Binder substitutions against a Chlorobium kinase

The target is 4-diphosphocytidyl-2-C-methyl-D-erythritol kinase from Chlorobium chlorochromatii.

Target sequence: MQAKAFAKINLGLFITGKRPDGYHNLETIFAPINWYDTITFEAADTISMSCTNLDLPVDENNLCIKAARALQQAAGVQHGIAMTLEKKVPFGAGLGGGSSDAATVLRVLNHLWQLNLPHATLHNIAVKLGADVPYFLFSKGIAYAGGIGDELEDLQTSLPFAILTVFPNEHIATVWAYKNFYRRFELQRPNLNTLVKNLCTTGNTSALPSFENDFEAAVFDHFPTVRDVKTMLMENGALYASLSGSGSALFGLFANEAEAYAAIESLPATYRTNITPARFVMDDGTGL

Starting minibinder sequence: MRELTEEERSELFESEFGDNSFYPLLEFYKEEFGDIDDDEDLDDELFDFMDRKYEEVVDRYLR

Predicted starting complex, target first:
């Protein structure tokens, strides 16, 4: 069996507080993009995984291996699987590729191993693997996220824009981003859930500037190459552009794919790009 | 023996921690040193610990 693990962007990302447990409260809109990794699953007696990119030794620290082991433990089974990962989503780019890979393993193996685990059990496994993993496990489209990014509301809608996603080859660690973002916990924030529902229903672009990303200012001050991408997108037809996650990937929203393709010509040829059609939803190819 | 490129480091960290390494590293800190206080000096200790953990992952891979 083969499955696609799609990436996401963040349309708006508000860091609203620091919790006593050291985590940050945040609000964001997850939106899927048509940039994906591919995982091939083959019957086997033990759990194994290989990746087509680096010649990395794969061990029990690997997130996809952890996902498979967590299912074994939750269901009390000893099933095996051979997994092959073809990695195409840029690493550490704010696009959620690794979380999507782990979510895909959970979803496919819950089916292949006939576990029929309850939603709450799968959710608890997913959150322990990563805060973004529940989004990729349970949503196919636009979702509102609160809490630490794990309290989800599937909005059952889609963005009416083509999306150009750009990775400018800058690697920004999330630890750096959380250390350096400019904290504005007292700022009154618009309701992202309400704004995105209105945006998707009406197509009215006047609310787009309200979808600010709180990591953006510090990233742009320290990585001017990343800032320049936002400028290039806005000057070349984007209706709105923003950092995704903690970066360094950015996205631009366009009225149609033709305008998104034209904007690529304004970018350095070495930047990695991807175009997502309007109204995109994730279909991993498994029918699950 | 060789130094990893930034892309190789990112692949290594993503494969182990996923897309947000801050929260797994925070849990390692709490496991070793206990609960977090909301203290600015503790934040510096936390981030220094996290940097050391990043290098431990690299070192494990290079062995």
């Amino acid at each position: 069996m083969q499955a696609k693990a799609f990436a996401k962007i963040n349309l708006g990302l508000f860091i609203t507080g620091k919790r006593p447990d050291g985590y940050h409260n945040l609000e964001t809109i997850f939106a899927p993009i048509n940039w994906y990794d591919t995982i091939t699953f083959e019957a086997a007696d033990t759990i194994s995984m290989s990746c087509t990119n680096l010649d990395l030794p794969v061990d029990e620290n690997n997130l996809c291996i952890k996902a498979a082991r967590a299912l074994q433990q939750a269901a009390g089974v000893q099933h095996g699987i051979a997994m092959t990962l073809e990695k195409k989503v840029p690493f550490g780019a704010g696009l959620g590729g690794g979380s999507s890979d782990a979510a895909t393993v959970l979803r496919v193996l819950n089916h292949l191993w006939q576990l029929n685990l309850p939603h709450a059990t799968l959710h608890n496994i997913a959150v322990k693997l990563g805060a973004d993993v529940p989004y990729f496990l349970f949503s196919k489209g636009i979702a509102y996220a609160g809490g630490i990014g794990d309290e989800l509301e599937d909005l059952q809608t889609s963005l009416p824009f083509a999306i150009l996603t750009v990775f400018p080859n800058e690697h920004i660690a999330t630890v750096w981003a959380y250390k350096n973002f400019y904290r504005r916990f007292e700022l009154q924030r618009p309701n992202l859930n309400t704004l995105v529902k209105n945006l998707c229903t009406t197509g009215n672009t006047s609310a787009l500037p309200s979808f600010e990303n709180d990591f953006e200012a510090a990233v742009f001050d320290h990585f001017p190459t990343v800032r320049d991408v936002k400028t290039m997108l806005m000057e070349n037809g984007a209706l709105y552009a923003s950092l995704s996650g903690s970066g360094s990937a950015l996205f631009g929203l366009f009225a149609n794919e033709a305008e998104a393709y034209a904007a690529i010509e304004s970018l350095p040829a070495t930047y990695r790009t991807n175009i997502t059609p309007a109204r995109f939803v994730m279909d991993d190819g498994t029918g699950l | 023996m060789r130094e990893l490129t930034e892309e190789e480091r990112s692949e290594l960290f993503e494969s182990e921690f996923g897309d947000n390494s801050f929260y797994p590293l925070l849990e390692f800190y709490k496991e070793e040193f206990g609960d977090i206080d909301d203290d600015e000096d503790l934040d510096d200790e936390l981030f220094d610990f996290m940097d050391r953990k990043y290098e431990e992952v690299v070192d494990r891979y290079l062995r």

All structures and binding effects here come from computed models of the complex, not from measurement.

Variant 1. After E11Q+D38I, does the starting binder bind more or less avidly? Prediction: More avidly, it seems, and this becomes the running best. Gln11, in the binder's first helix, gives up a hydrogen bond to the target's Leu54 backbone but adds Leu56 to its packing against Leu54 and Phe91. A neutral side chain may suit this hydrophobic patch. The binder's loop residue Ile38 only grazes the target, and neither substitution can take sole credit.

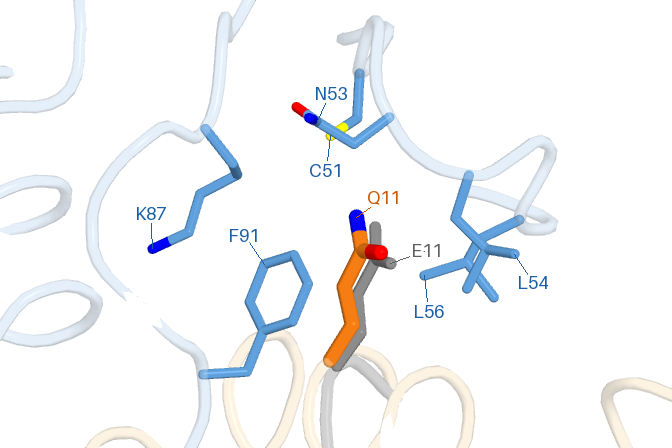
E11Q near target Leu54, Leu56 and Phe91, with the old side chain gray, the new one orange and target residues blue. Here and below, any dashes link polar atoms that lie close in one sampled model; the text counts only contacts that most of the models share.

Variant 2. Does Q11E+S21I improve the affinity of the running best? Prediction: No, affinity drops sharply, and no reliable binding arrangement emerges. The starting binder accommodates Glu11, so suspicion falls on Ile21, which may crowd the target's Thr174 and Val175 where serine only brushed them.

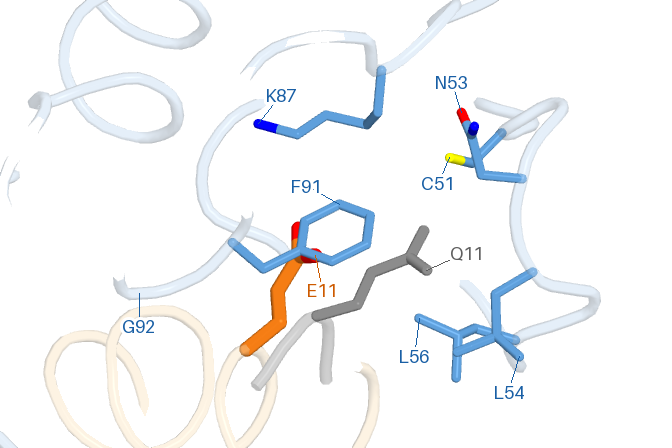
Q11E overlaid on the earlier pose, near target Leu54, Leu56 and Phe91.

Variant 3. Does E6A+E27D make the running best a weaker binder? Prediction: No, binding is about the same, and neither substitution is kept. Binder Ala6 still rests against target His171. Asp27, in the second helix, keeps the hydrogen bond to target Tyr23 but loses the packing. Binder Glu7 also loses its salt bridge to target Arg272, with little apparent cost.

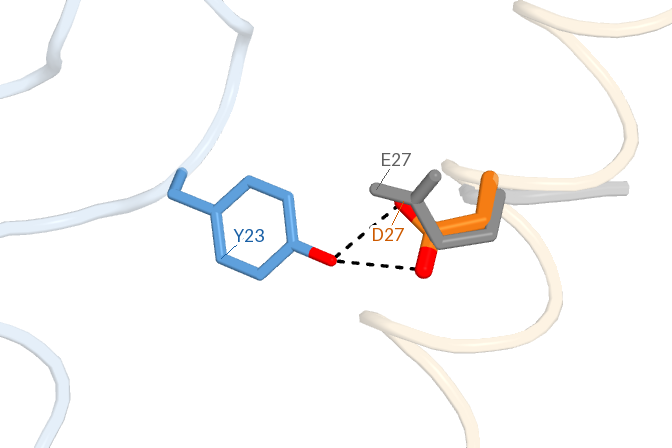
E27D beside target Tyr23.

Variant 4. With L26M+I38D, is binding more or less avid? Prediction: Less avid, it seems. Binder Met26 lies against the target's Gly22 and Tyr23 just as leucine did, while Asp38 loses isoleucine's light touch on target Arg19 and Pro20. Together with variant 1, this suggests a preference for isoleucine at 38, though methionine's flexibility could also cost something.

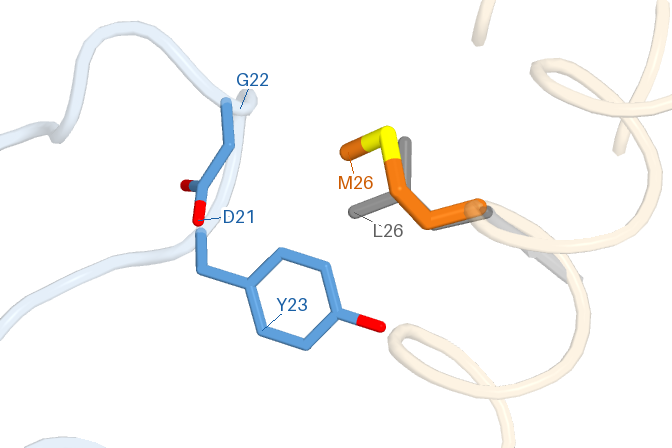
L26M beside target Asp21, Gly22 and Tyr23.

Variant 5. Does L12E+S15T improve affinity? Prediction: No, it falls steeply. Binder position 12 loses its faint contact with target Leu56, while Thr15 keeps the backbone hydrogen bond to target Leu63. These small differences hardly explain the result, though a new charge and a branched side chain might unsettle the first helix.

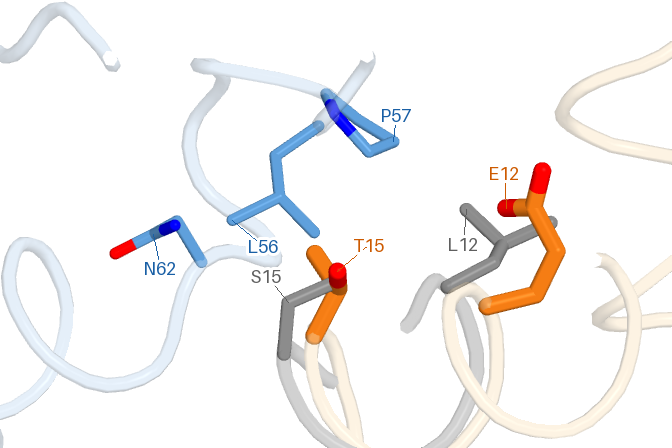
S15T and L12E near target Leu56, Pro57 and Asn62.

Variant 6. Does E7K+D19R weaken binding? Prediction: Yes, greatly, leaving no credible model of the complex. Binder Glu7 paired with target Arg272, which lysine would probably repel. The binder's loop residue Asp19 hydrogen-bonded to the backbone of target Gly97, Gly98 and Ser99. Such a cluster of amides typically welcomes a small anion and would suit arginine poorly.

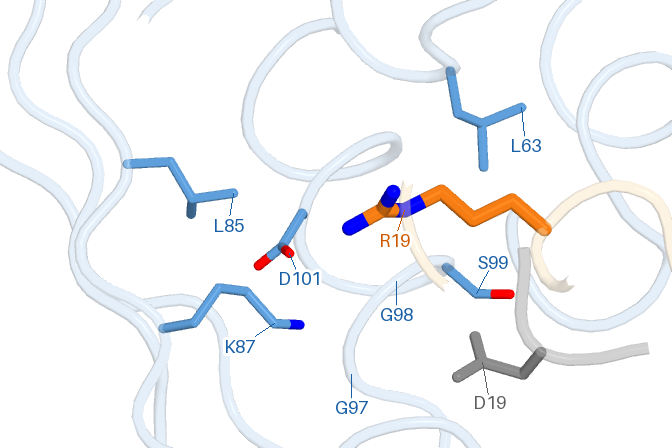
D19R overlaid on the earlier pose, near target Gly97, Gly98 and Ser99.

Variant 7. After E7R+R60L, is binding more or less avid? Prediction: Far less, it seems, with no dependable placement of the binder. Its Arg60, in the third helix, only skimmed target Asp59 and Asn61. A positive charge at binder position 7, facing target Arg272, is the likelier cause, although it is not tested alone.

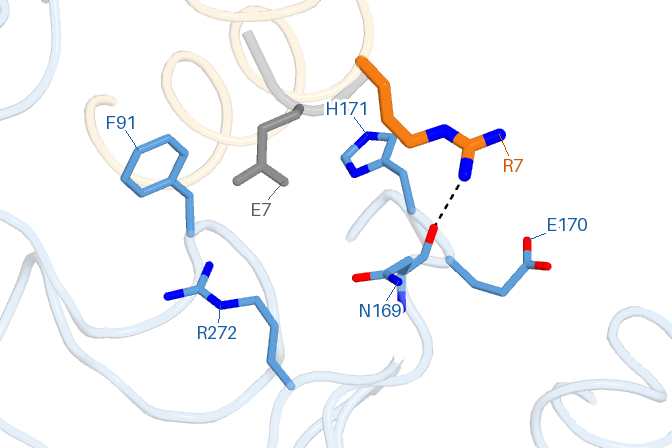
E7R near target Phe91, His171 and Arg272.

Variant 8. Does E8W+Q11F+G18L improve affinity? Prediction: No, it drops heavily, and the binder's position becomes uncertain. Binder Glu8 and Gly18 sat at the edge of target Leu54 and Leu63, respectively, and Gln11 already packed against the hydrophobic patch. Three larger side chains may not fit, and losing glycine may strain the binder's loop.

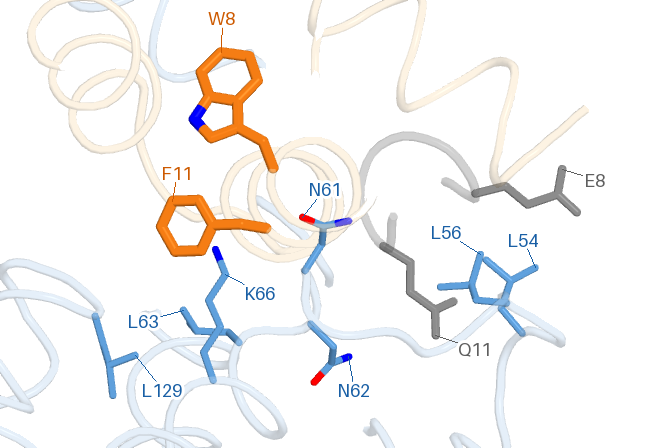
Q11F and E8W overlaid on the earlier pose, near target Leu54, Leu56 and Leu63.

Variant 9. Does S15N+F22Y+Y54M make the binder weaker? Prediction: No, stronger, and it becomes the running best. Binder Tyr22 keeps phenylalanine's packing on target His24 and Tyr178 and adds a hydrogen bond to the target's Gly22 backbone. Binder Asn15 and Met54 preserve their predecessors' contacts with target Leu63 and Val175, respectively. The tyrosine hydroxyl is a plausible source of the gain, but it is not isolated.

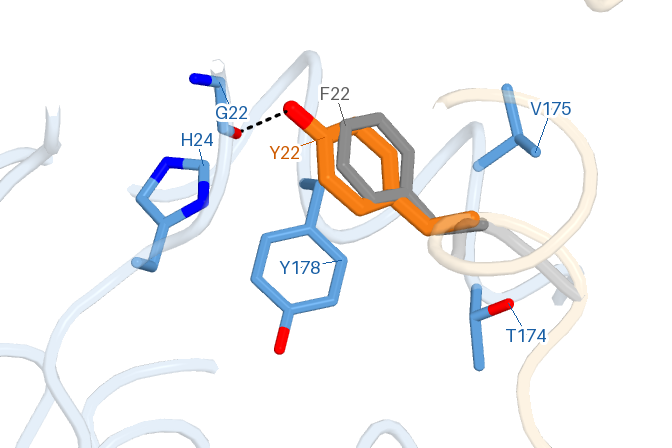
F22Y among target Gly22, His24, Val175 and Tyr178.

Variant 10. With E6L+N20I, does the new running best bind more or less avidly? Prediction: Much less avidly, it seems, and no convincing complex forms. Binder Glu6 lay against target His171, and the loop residue Asn20 against target Thr174. Since position 6 tolerated alanine, the branched, nonpolar Ile20 is the stronger suspect, perhaps distorting the loop.

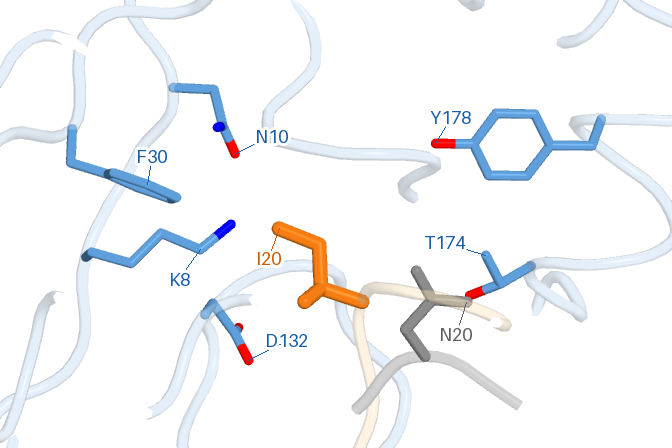
N20I near target Asp132, Thr174 and Tyr178.

Variant 11. Does E6D+D43E improve affinity? Prediction: Yes, and both substitutions join the running best. Binder Asp6 still touches target His171. Glu43, in the third helix, keeps the salt bridges to target Lys18 and Arg183 and now also packs against Lys18, which gains a hydrogen bond to the binder's Ile38 backbone. Glutamate's extra reach may help, though Asp6 could contribute.

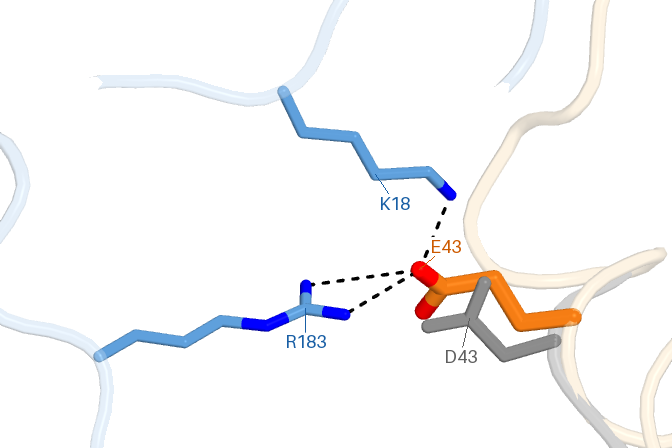
D43E with target Lys18 and Arg183.

Variant 12. Does E14D+E16D weaken binding? Prediction: Yes, severely, with no trustworthy binding arrangement. Binder Glu14 formed a salt bridge with target Lys87 and hydrogen bonds to the backbone of Gly92 and Gly98. Binder Glu16 hydrogen-bonded to target Asn61. Aspartate keeps the charge but may fall short of these partners, and it favors helices less.

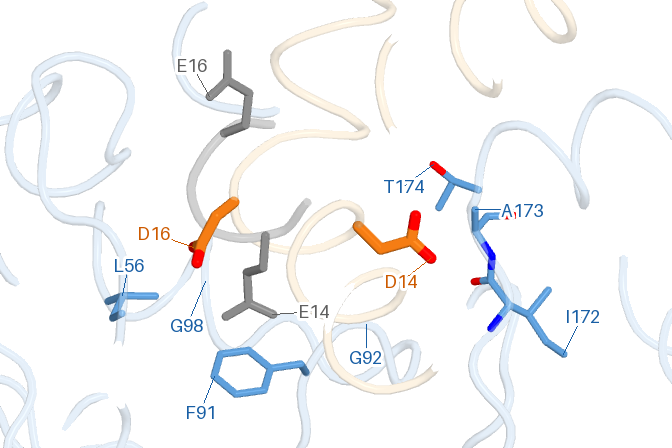
E14D and E16D overlaid on the earlier pose, near target Phe91, Gly92 and Gly98.

Variant 13. After E7A+E8Q+S10A, is binding more or less avid? Prediction: Apparently neither, so the running best stays. The binder's two alanines give up hydrogen bonds to target His171 and the salt bridge to Arg272, but both still pack against His171. Binder Gln8 gains a contact with target Leu56, which might compensate.

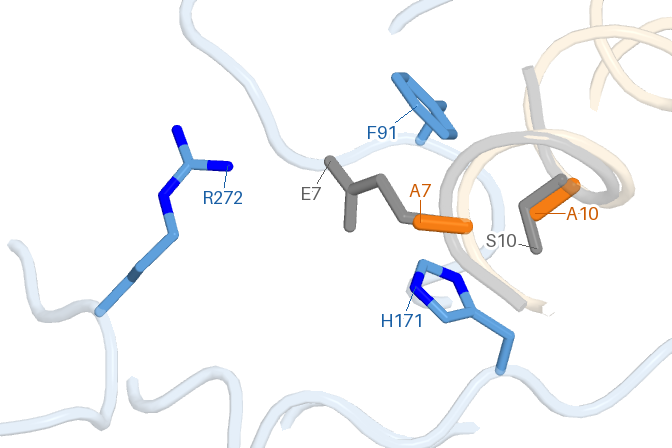
S10A and E7A near target Phe91, His171 and Arg272.

Variant 14. Does E7A+S10A improve the affinity of the running best? Prediction: No, affinity is steady, and the pair is not kept. Binder Ala7 only grazes the target, while Ala10 still packs on target Phe91 and His171. The lost polar contacts therefore seem dispensable even without Gln8.

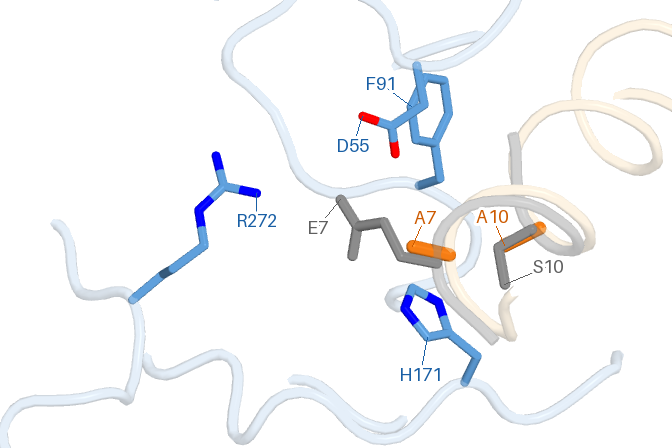
E7A and S10A near target Asp55, Phe91, His171 and Arg272.

Variant 15. Does E7S+D19E+K30W make the binder weaker? Prediction: Yes, weaker. Binder Ser7 still touches target His171, and Trp30 keeps lysine's contacts with target Asp21. Binder Glu19, however, lies against target Gly94 and Gly96 and loses aspartate's hydrogen bonds to Gly98 and Ser99. Because position 7 tolerates alanine, the longer acid at 19 is the likeliest cause.

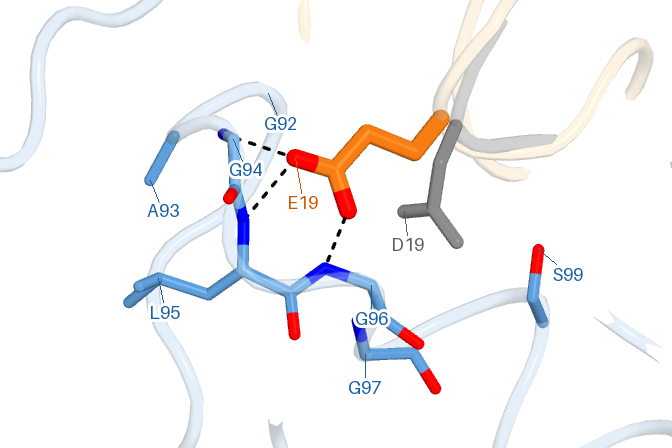
D19E near target Gly94, Gly96, Gly97 and Ser99.

The overall best is variant 11, carrying E6D+E11Q+S15N+F22Y+D38I+D43E+Y54M. It is predicted to bind far better than the starting design, with a confidently modelled interface.

Final sequence: MRELTDEERSQLFENEFGDNSYYPLLEFYKEEFGDIDIDEDLEDELFDFMDRKMEEVVDRYLR

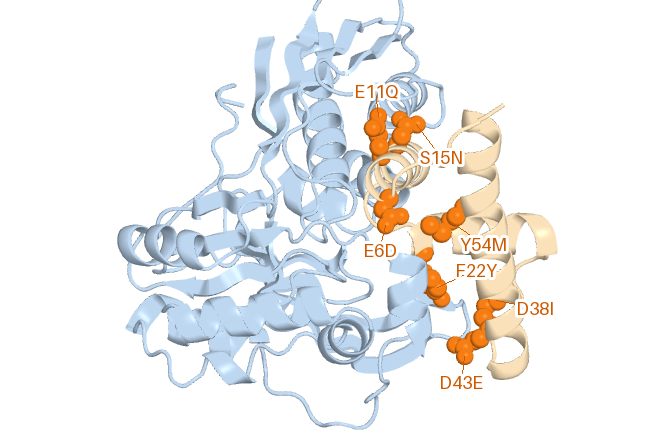
The final complex, with the target pale blue, the binder pale orange and side chains that differ from the start as orange spheres.

The predictions favor acids of the right length: binder Glu14 at target Lys87, Asp19 at the glycine-rich stretch around Gly98 and Ser99, and Glu43 at Lys18 and Arg183. They also favor binder Gln11 against target Leu54, Leu56 and Phe91, small polar residues at 20 and 21 beside target Thr174, and Tyr22 against target His24 and Tyr178. Binder Leu26 and Ile38 pack on target Gly22, and Met54 on target Val175.

Binder positions 6, 7 and 10 tolerate alanine. The models argue against positive charge at 7 or 19, shorter acids at 14 and 16, isoleucine at 20 or 21, and added bulk across 8, 11 and 18. Because substitutions came in groups, each single-position preference remains an inference.